Researcher: The target is an integrase from Gammaproteobacteria: MVSLSVNITNAAVISALIRAETLIMFLSAKGVQVKSVSLRHAQPVIRIARHAWCDEIKKQGRARFDHTGNDRFGRFRQGVYLDESGCRVVWSESIH

The starting Fv, numbered sequentially along each chain, is: VH: EVQLVQSGAEVKKPGSSVKVSCKASGGSFSNSEISWVRQAPGQGLEWMGGIIVGYDVTNYAQKFQGRVTITADESTSTAYMELSSLRSEDTAVYYCARANYRSIAVIDSWGQGTLVTVSS VL: NFMLTQPHSVSESPGKTVTISCTRSSGDIRGNYVYWYQQRPGSAPTTVIYRNDERSSGVPDRFSGSIDSSSNSASLTISGLKTEDEADYYCQSFDNSPAHYVFGGGTKLTVL

Computed backbone of the complex, before any changes:
């Protein structure tokens, strides 16, 4: 039985983690490697390895890009996908 | 499609409580987030709180914290909202609304609404 | 914590185009999707626009949604206005902190 005091105190964080876990299960079924999960103002941010799924999201016009930069191998950018669960999925990719 | 049927209209006195039911059919209840949204006469929609059914996790709007209790019974596929210490300004139509808990911003079904009238 | 602000009412003639704005008070409008609901008198709301700009099933293509980052707002645009479009319209988004649904104040559309 779930305690009322635990749910009331931390309900927003628990809700966010439930949504993140659900999305991670979906990504896992697609073969996507999740590198880390963090909460930013209670919003889950799921960092993934670059994968063909990211290319599908881009093809559908549902990816946004930010944070351009350089490393020793060239320019890179961060892909961002906003899921309907309220979670963000982010990945790094090379710009060529 | 999930269909939501709510209990009938109620007339209440100030200081009392009301408990409105919302029965779901035609879809998975256990994967639902059931929200309660009210609308005072001539006013807009106001979110009160919600429950992630399978986890029994509730979130309440700060305005209603301490007065509202939202519960769910999976065996009957029914959610409940109880509002206590009623005042005349609580007169409103109370809606339940269902979302897939993977899509917390997407309401895909609304109940028909339950008019609660609080009069002295 | 943010608010969504809509004009209280808008009116326009049949056949014309109307735009209903939905301005987010703090944080980026792109932070979460915006949804639009239509509510006729005596009825429960129904969704007309999902995820900023996707029409719900059965919604005519004269309904469209958009986002304007520069004004931090969303818009519902109805072209070829018909008398049956007369209703209240609400925008809605999700606030992650604390986790809750945020509705705009609503806009009454009158078709004259």
């Amino acid at each position: 039985m779930v305690s009322l005091s635990v749910n009331i105190t931390n309900a927003a964080v628990i809700s966010a983690l439930i949504r993140a876990e659900t999305l991670i299960m979906f990504l896992s079924a697609k073969g996507v490697q999740v590198k880390s999960v963090s909460l930013r103002h209670a919003q889950p941010v799921i960092r993934i390895a670059r994968h063909a799924w990211c290319d599908e999201i881009k093809k559908q016009g549902r990816a946004r890009f930010d944070h351009t930069g350089n490393d020793r191998f060239g320019r890179f950018r961060q892909g961002v996908y906003l899921d309907e669960s309220g979670c963000r999925v982010v990945w790094s990719e090379s710009i060529h | 499609e999930v269909q939501l049927v709510q209990s009938g209209a109620e007339v209440k006195k100030p200081g009392s409580s009301v408990k409105v039911s919302c029965k779901a059919s035609g879809g998975s209840f256990s994967n639902s987030e059931i929200s309660w949204v009210r609308q005072a006469p001539g006013q807009g929609l106001e979110w009160m709180g919600g429950i992630i059914v399978g986890y029994d996790v509730t979130n309440y709007a700060q305005k209603f914290q301490g007065r509202v209790t939202i519960t769910a019974d999976e065996s009957t596929s029914t959610a409940y909202m109880e509002l206590s210490s009623l005042r005349s300004e609580d007169t409103a139509v109370y809606y339940c609304a269902r979302a897939n808990y993977r899509s917390i911003a997407v309401i895909d079904s609304w109940g028909q609404g339950t008019l609660v009238t609080v009069s002295s | 914590n943010f608010m969504l602000t809509q004009p209280h009412s808008v009116s326009e003639s049949p056949g014309k185009t109307v735009t209903i704005s939905c301005t987010r008070s703090s944080g980026d409008i792109r932070g979460n999707y915006v949804y639009w609901y239509q509510q006729r008198p005596g009825s429960a709301p129904t969704t007309v626009i999902y995820r900023n700009d996707e029409r719900s099933s059965g919604v005519p293509d004269r309904f469209s949604g958009s986002i304007d980052s520069s004004s931090n707002s969303a818009s519902l645009t109805i072209s070829g206005l018909k008398t049956e479009d007369e209703a209240d319209y609400y925008c809605q988004s999700f606030d992650n902190s604390p986790a809750h649904y945020v509705f705009g104040g609503g806009t009454k559309l009158t078709v004259l």

Modeller: All structures and binding effects here are predictions from computer-generated interfaces, not measurements.

Researcher: VL p.Arg30Asp with VL p.Tyr101Pro: good or bad for binding?

Modeller: Neither; predicted binding holds steady, so the starting design remains the incumbent. VL Arg30 rests against the like-charged target Arg64, while aspartate only grazes target Leu82. Lost packing may offset the relief from repulsion. VL position 101 has no stable target contact either way.

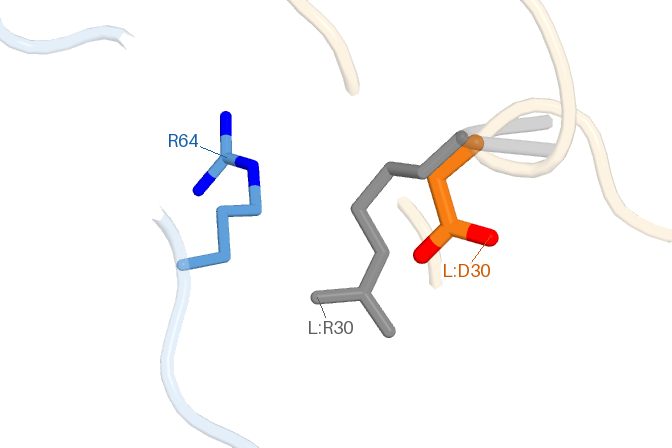
VL p.Arg30Asp near target Arg64, with the old side chain gray, the new orange and target residues blue. The close-ups each come from a single predicted structure, whose polar contacts are dashed; the text counts only contacts that most of the models share.

Researcher: Is VH p.Tyr55Trp with VL p.Arg51Glu deleterious?

Modeller: Yes, severely in the prediction, and both are dropped. In the incumbent, VH Tyr55 lies against target Ile18 and VL Arg51 salt-bridges target Glu84. The mutant cannot be placed reliably. Glutamate facing glutamate plausibly repels, but the bulkier tryptophan may also contribute.

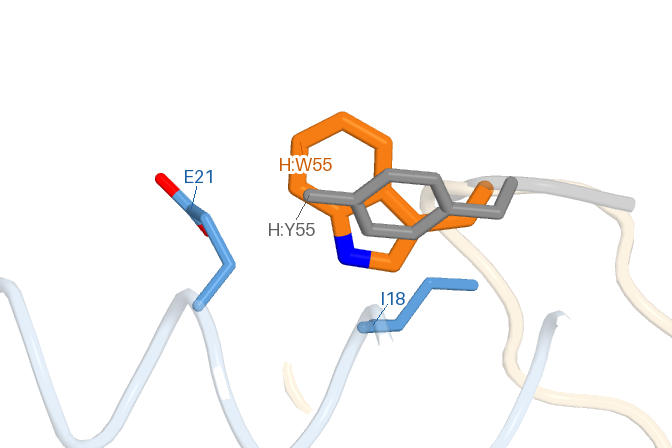
VH p.Tyr55Trp overlaid on the incumbent's pose, beside target Ile18 and Glu21.

Researcher: How do VL p.Tyr33Phe and VL p.Arg51Lys affect recognition?

Modeller: Modelled recognition looks essentially the same, and the incumbent stays. Phenylalanine loses a hydrogen bond to the target Leu82 backbone but still covers target Leu82 and Glu84. Lysine preserves the positive charge and the salt bridge to that glutamate.

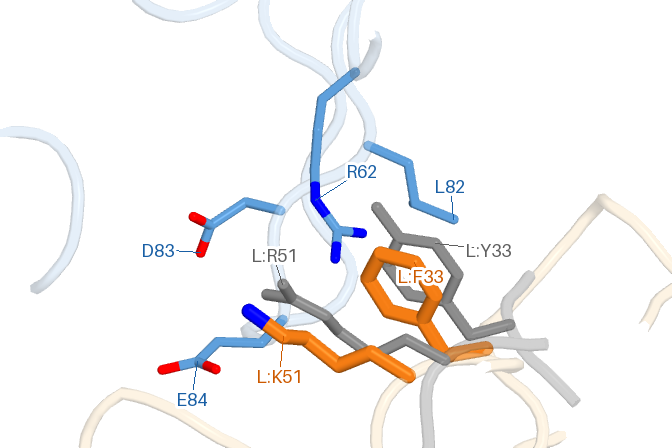
VL p.Tyr33Phe and VL p.Arg51Lys with target Arg62, Leu82, Asp83 and Glu84.

Researcher: Do VH p.Arg102Leu and VL p.Asn32Asp do anything to binding?

Modeller: Yes, they greatly weaken predicted binding, and neither is kept. VH Arg102 ordinarily leans on target Thr22, while VL Asn32 skims target Gln43, Leu82 and Gly86. Both substitutions make the binder more negative, which may suit target Asp83 and Glu84 poorly, but there is no dependable mutant structure to check.

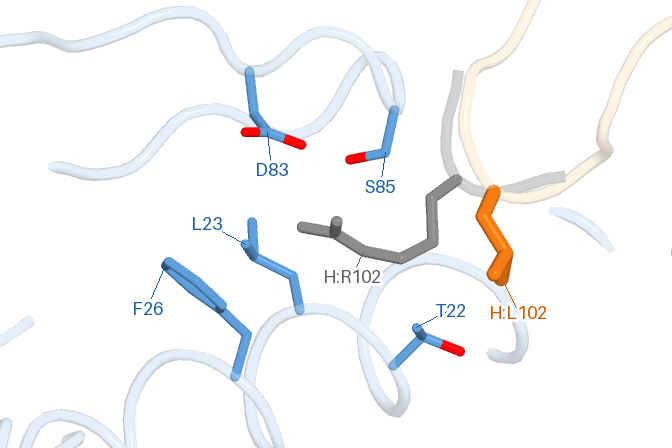
VH p.Arg102Leu with target Thr22, Leu23, Phe26, Asp83 and Ser85.

Researcher: Is VH p.Tyr101Leu tolerated without loss of affinity?

Modeller: Yes, and predicted affinity even improves greatly, making this the incumbent. Tyrosine touches target Ile18 and Thr22; leucine keeps only the former. VH Arg102 now reaches target Phe26 and salt-bridges target Asp83, and VH Ala105 gains a backbone-to-backbone hydrogen bond with target Glu84. The smaller side chain probably lets CDR-H3 settle better, outweighing a lost salt bridge between VH Glu33 and target Arg19.

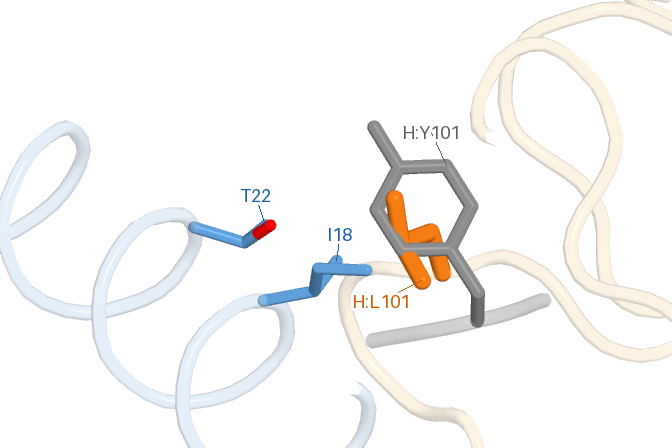
VH p.Tyr101Leu beside target Ile18 and Thr22.

Researcher: VL p.Gly31Thr with VL p.Pro98Leu: good idea or bad?

Modeller: Good; computed affinity rises, and both carry forward. Where glycine only brushes the target, threonine makes a backbone hydrogen bond with target Gln43. VL position 98 grazes target Ala12 either way. Nearby, VL Arg30 gains a backbone hydrogen bond with target Arg88 and leaves the like-charged target Arg64, though VH Asn59 loses its bond to target Ser15. The VL loops may be better seated, but neither substitution can take sole credit.

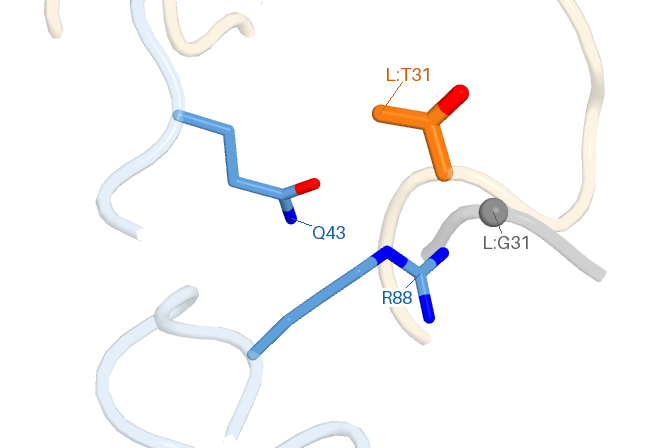
VL p.Gly31Thr with target Gln43 and Arg88.

Researcher: Is VL p.Tyr50Trp with VL p.Leu98Ile deleterious?

Modeller: No, it is predicted to be neutral, and the incumbent stands. Either aromatic at VL framework position 50 hardly reaches target Glu84, and isoleucine, like leucine, just skims target Ala12.

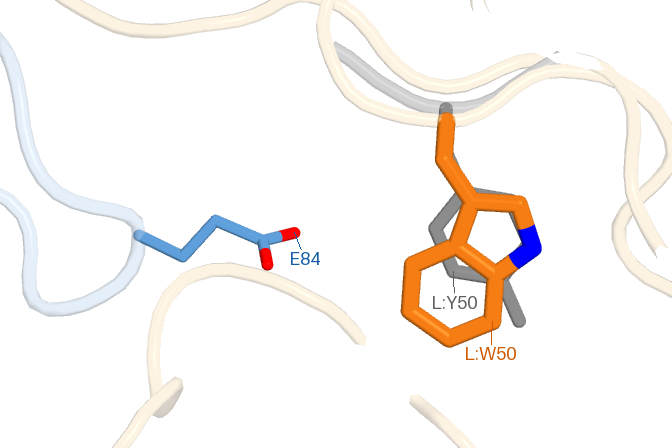
VL p.Tyr50Trp near target Glu84.

Researcher: Can you help me understand how VH p.Ala105Thr and VH p.Val106Arg affect recognition?

Modeller: Predicted recognition improves, and this mutant becomes the incumbent. Threonine retains the backbone pairing with target Glu84, adding packing and another hydrogen bond to its backbone. Valine scarcely reaches that glutamate, whereas the long, positive arginine lies against it and forms a salt bridge. Both plausibly help, though their shares are unresolved.

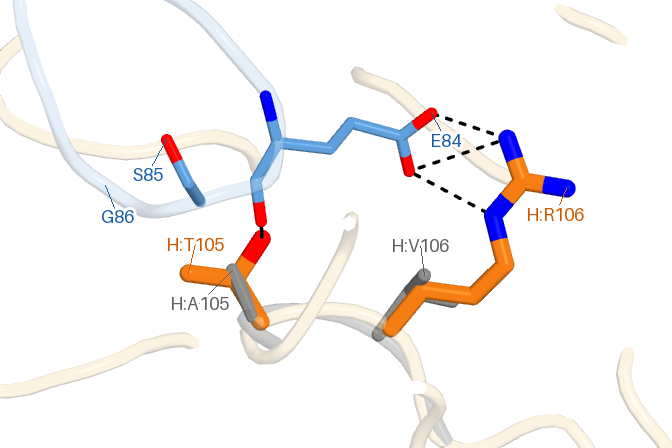
VH p.Ala105Thr and VH p.Val106Arg with target Glu84, Ser85 and Gly86.

Researcher: Does VL p.Leu98Gly do anything to binding at all?

Modeller: Not really; it is modelled as neutral, so leucine stays. Contact with target Ala12 is marginal with or without the side chain, suggesting that it contributes little.

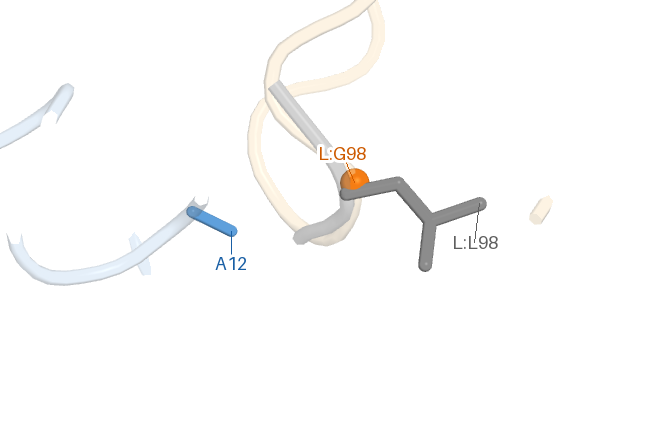
VL p.Leu98Gly near target Ala12.

Researcher: Is VH p.Leu101Val tolerated?

Modeller: Yes, with predicted affinity about unchanged, and the incumbent remains. Valine trades contact with target Ile18 for target Thr22, one helical turn along. Either modest aliphatic side chain seems to fit.

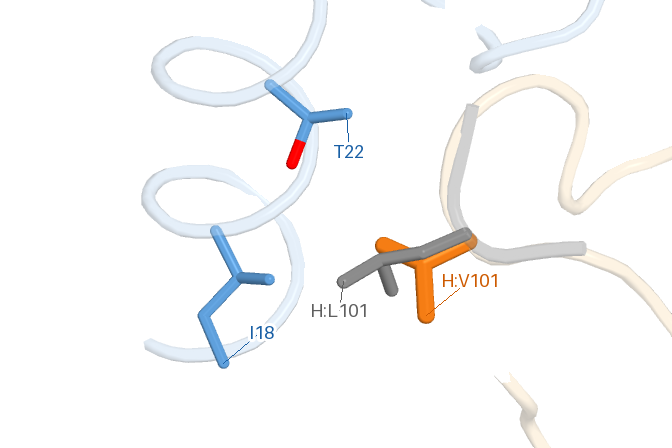
VH p.Leu101Val beside target Ile18 and Thr22.

Researcher: VH p.Tyr55Phe: good or bad for binding?

Modeller: Neither, really; computed binding holds steady, and tyrosine stays. The ring still rests on target Ile18, so the hydroxyl's lost hydrogen bond to target Glu21 appears dispensable.

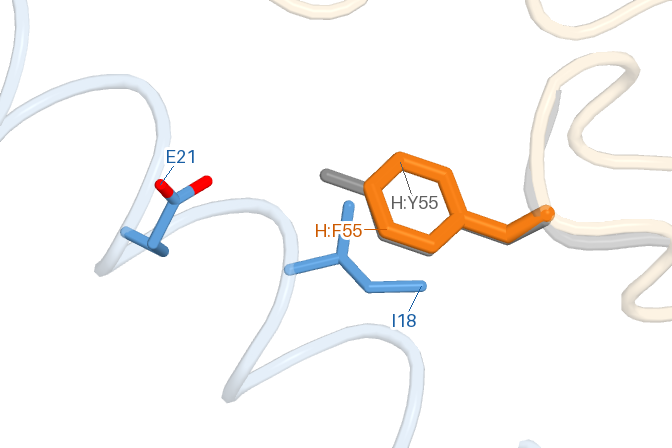
VH p.Tyr55Phe beside target Ile18 and Glu21.

Researcher: Is VL p.Arg51Tyr deleterious to binding?

Modeller: Yes, it is predicted to be deleterious, so arginine is retained. Arginine salt-bridges target Glu84 and, despite their like charges, makes packing and a backbone hydrogen bond with target Arg62. Tyrosine still touches and hydrogen-bonds the glutamate but gives up the rest. Given the earlier tolerance of lysine, positive charge probably matters here.

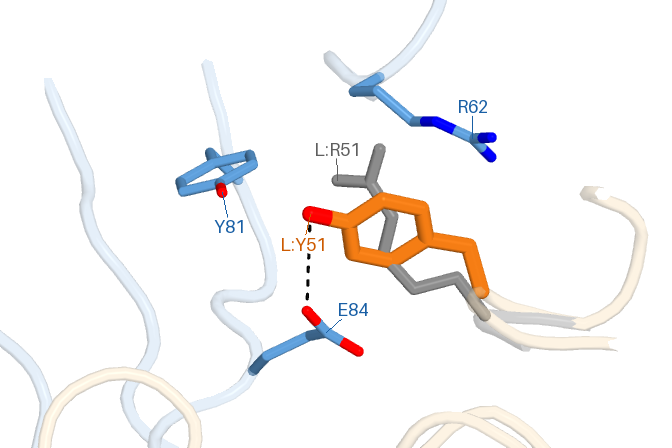
VL p.Arg51Tyr with target Arg62, Tyr81 and Glu84.

Researcher: What is the effect of VH p.Leu101Tyr with VL p.Tyr35Phe on recognition?

Modeller: Modelled recognition suffers, and neither is adopted. The restored tyrosine loses leucine's contact with target Ile18 and only brushes target Thr22. Phenylalanine lacks the hydroxyl that bonds to target Glu84, and VL Arg51 loses its salt bridge there too. The earlier gain with leucine implicates VH position 101, but the missing hydroxyl may also count.

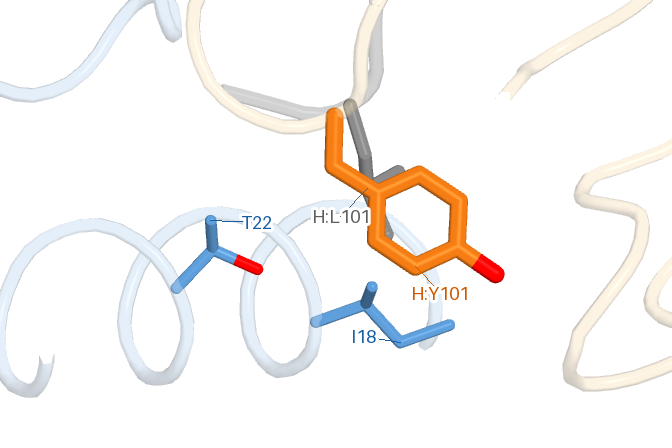
VH p.Leu101Tyr beside target Ile18 and Thr22.

Researcher: Do VH p.Tyr55Arg and VL p.Asp53Gly change binding at all?

Modeller: Not appreciably in the prediction, so the incumbent holds. Arginine stays against target Ile18 and replaces the hydrogen bond to target Glu21 with a salt bridge, while glycine forfeits a salt bridge to target Arg62. These effects may cancel, or both may be small.

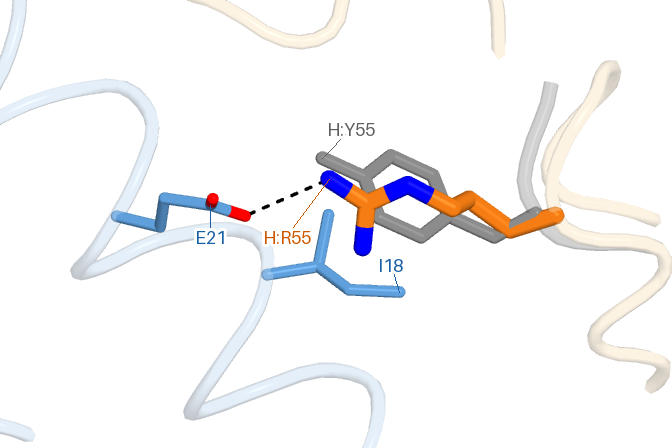
VH p.Tyr55Arg beside target Ile18 and Glu21.

Researcher: Are VH p.Asp56Asn and VL p.Asp53Glu tolerated without loss of affinity?

Modeller: Yes, expected affinity is much the same, and the incumbent stays. VH position 56 has no persistent target contact in either form. VL positions 53 and 54 lose their salt bridges to target Arg62, while VL Tyr33 gains a hydrogen bond to it. Those bridges seem nonessential.

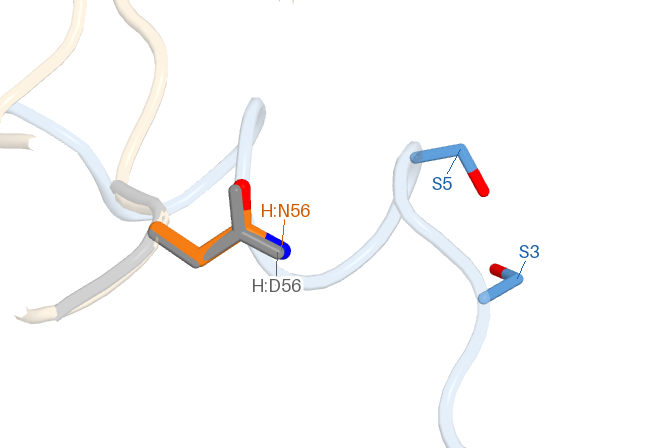
VH p.Asp56Asn with target Ser3 and Ser5.

Researcher: VH p.Ile52Tyr with VH p.Thr58Phe: good idea or bad?

Modeller: Neither; predicted binding stays level, and the pair is not kept. Tyrosine preserves contact with target Ser15 and Ile18 and adds a hydrogen bond to the serine. Phenylalanine reaches target Leu4 and Asn7, where threonine merely grazes target Ala11. The contacts do not explain why these additions bring no gain.

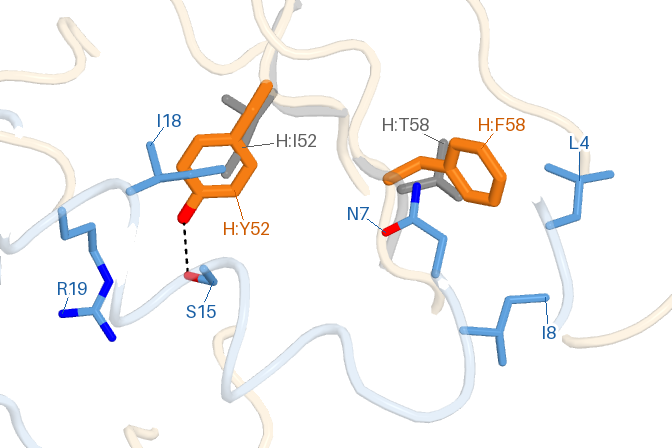
VH p.Ile52Tyr and VH p.Thr58Phe with target Leu4, Asn7, Ile8, Ser15, Ile18 and Arg19.

Researcher: Is VH p.Ser103Arg with VL p.Leu98Trp deleterious?

Modeller: No, it is computed to be neutral, leaving the incumbent in place. Arginine touches target Glu84 as serine does, without a salt bridge, perhaps because VH Arg106 and VL Arg51 already engage that charge. Even tryptophan only skims target Ala12.

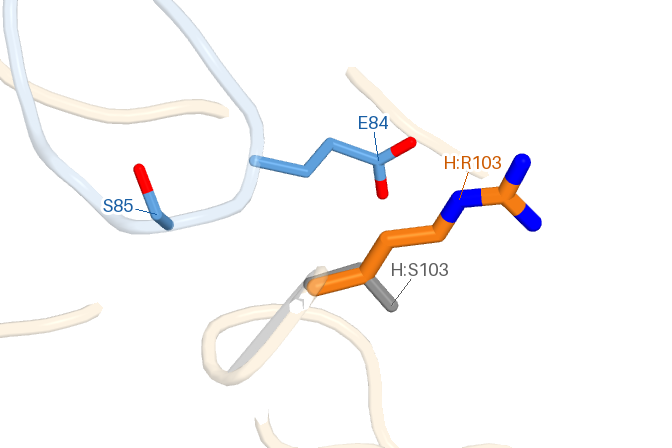
VH p.Ser103Arg beside target Glu84 and Ser85.

Researcher: Which design is best overall?

Modeller: The one carrying VH p.Tyr101Leu, p.Ala105Thr and p.Val106Arg with VL p.Gly31Thr and p.Pro98Leu. Its interface is confidently modelled, and its predicted binding is far better than the starting design's. Its sequence is: VH: EVQLVQSGAEVKKPGSSVKVSCKASGGSFSNSEISWVRQAPGQGLEWMGGIIVGYDVTNYAQKFQGRVTITADESTSTAYMELSSLRSEDTAVYYCARANLRSITRIDSWGQGTLVTVSS VL: NFMLTQPHSVSESPGKTVTISCTRSSGDIRTNYVYWYQQRPGSAPTTVIYRNDERSSGVPDRFSGSIDSSSNSASLTISGLKTEDEADYYCQSFDNSLAHYVFGGGTKLTVL

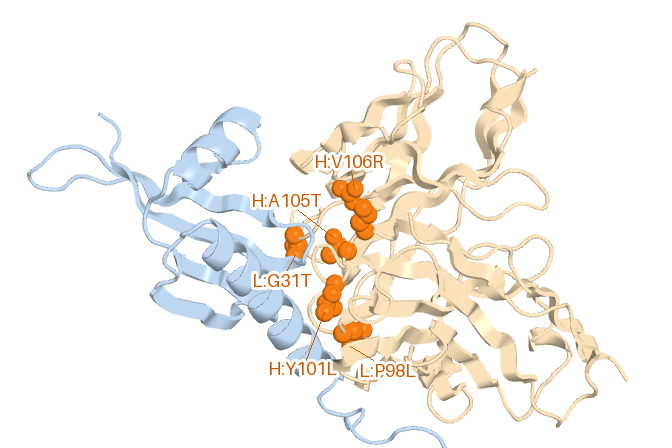
The whole final complex, with the target pale blue, the binder pale orange and side chains that differ from the start as orange spheres.

Researcher: What does this target want from a binder?

Modeller: The predictions favor surrounding target Glu84: positive side chains at VL 51 and VH 106, hydrogen bonds from VH Thr105 and VL Tyr35, and an aromatic ring at VL 33. Against the target helix bearing Ile18 and Thr22, they favor leucine or valine at VH 101, alongside VH Arg102 reaching target Phe26 and Asp83. VH 52 and 55 accept different side chains that keep contact with target Ile18. The favored VL Thr31 sits in a loop making backbone hydrogen bonds with target Gln43 and Arg88, while VL 98 is permissive.

They disfavor tyrosine at VH 101 and loss of the positive charge at VL 51. They also argue against pairing VH Trp55 with VL Glu51, or VH Leu102 with VL Asp32, possibly because both pairs make the binder more negative opposite the target's acidic patch.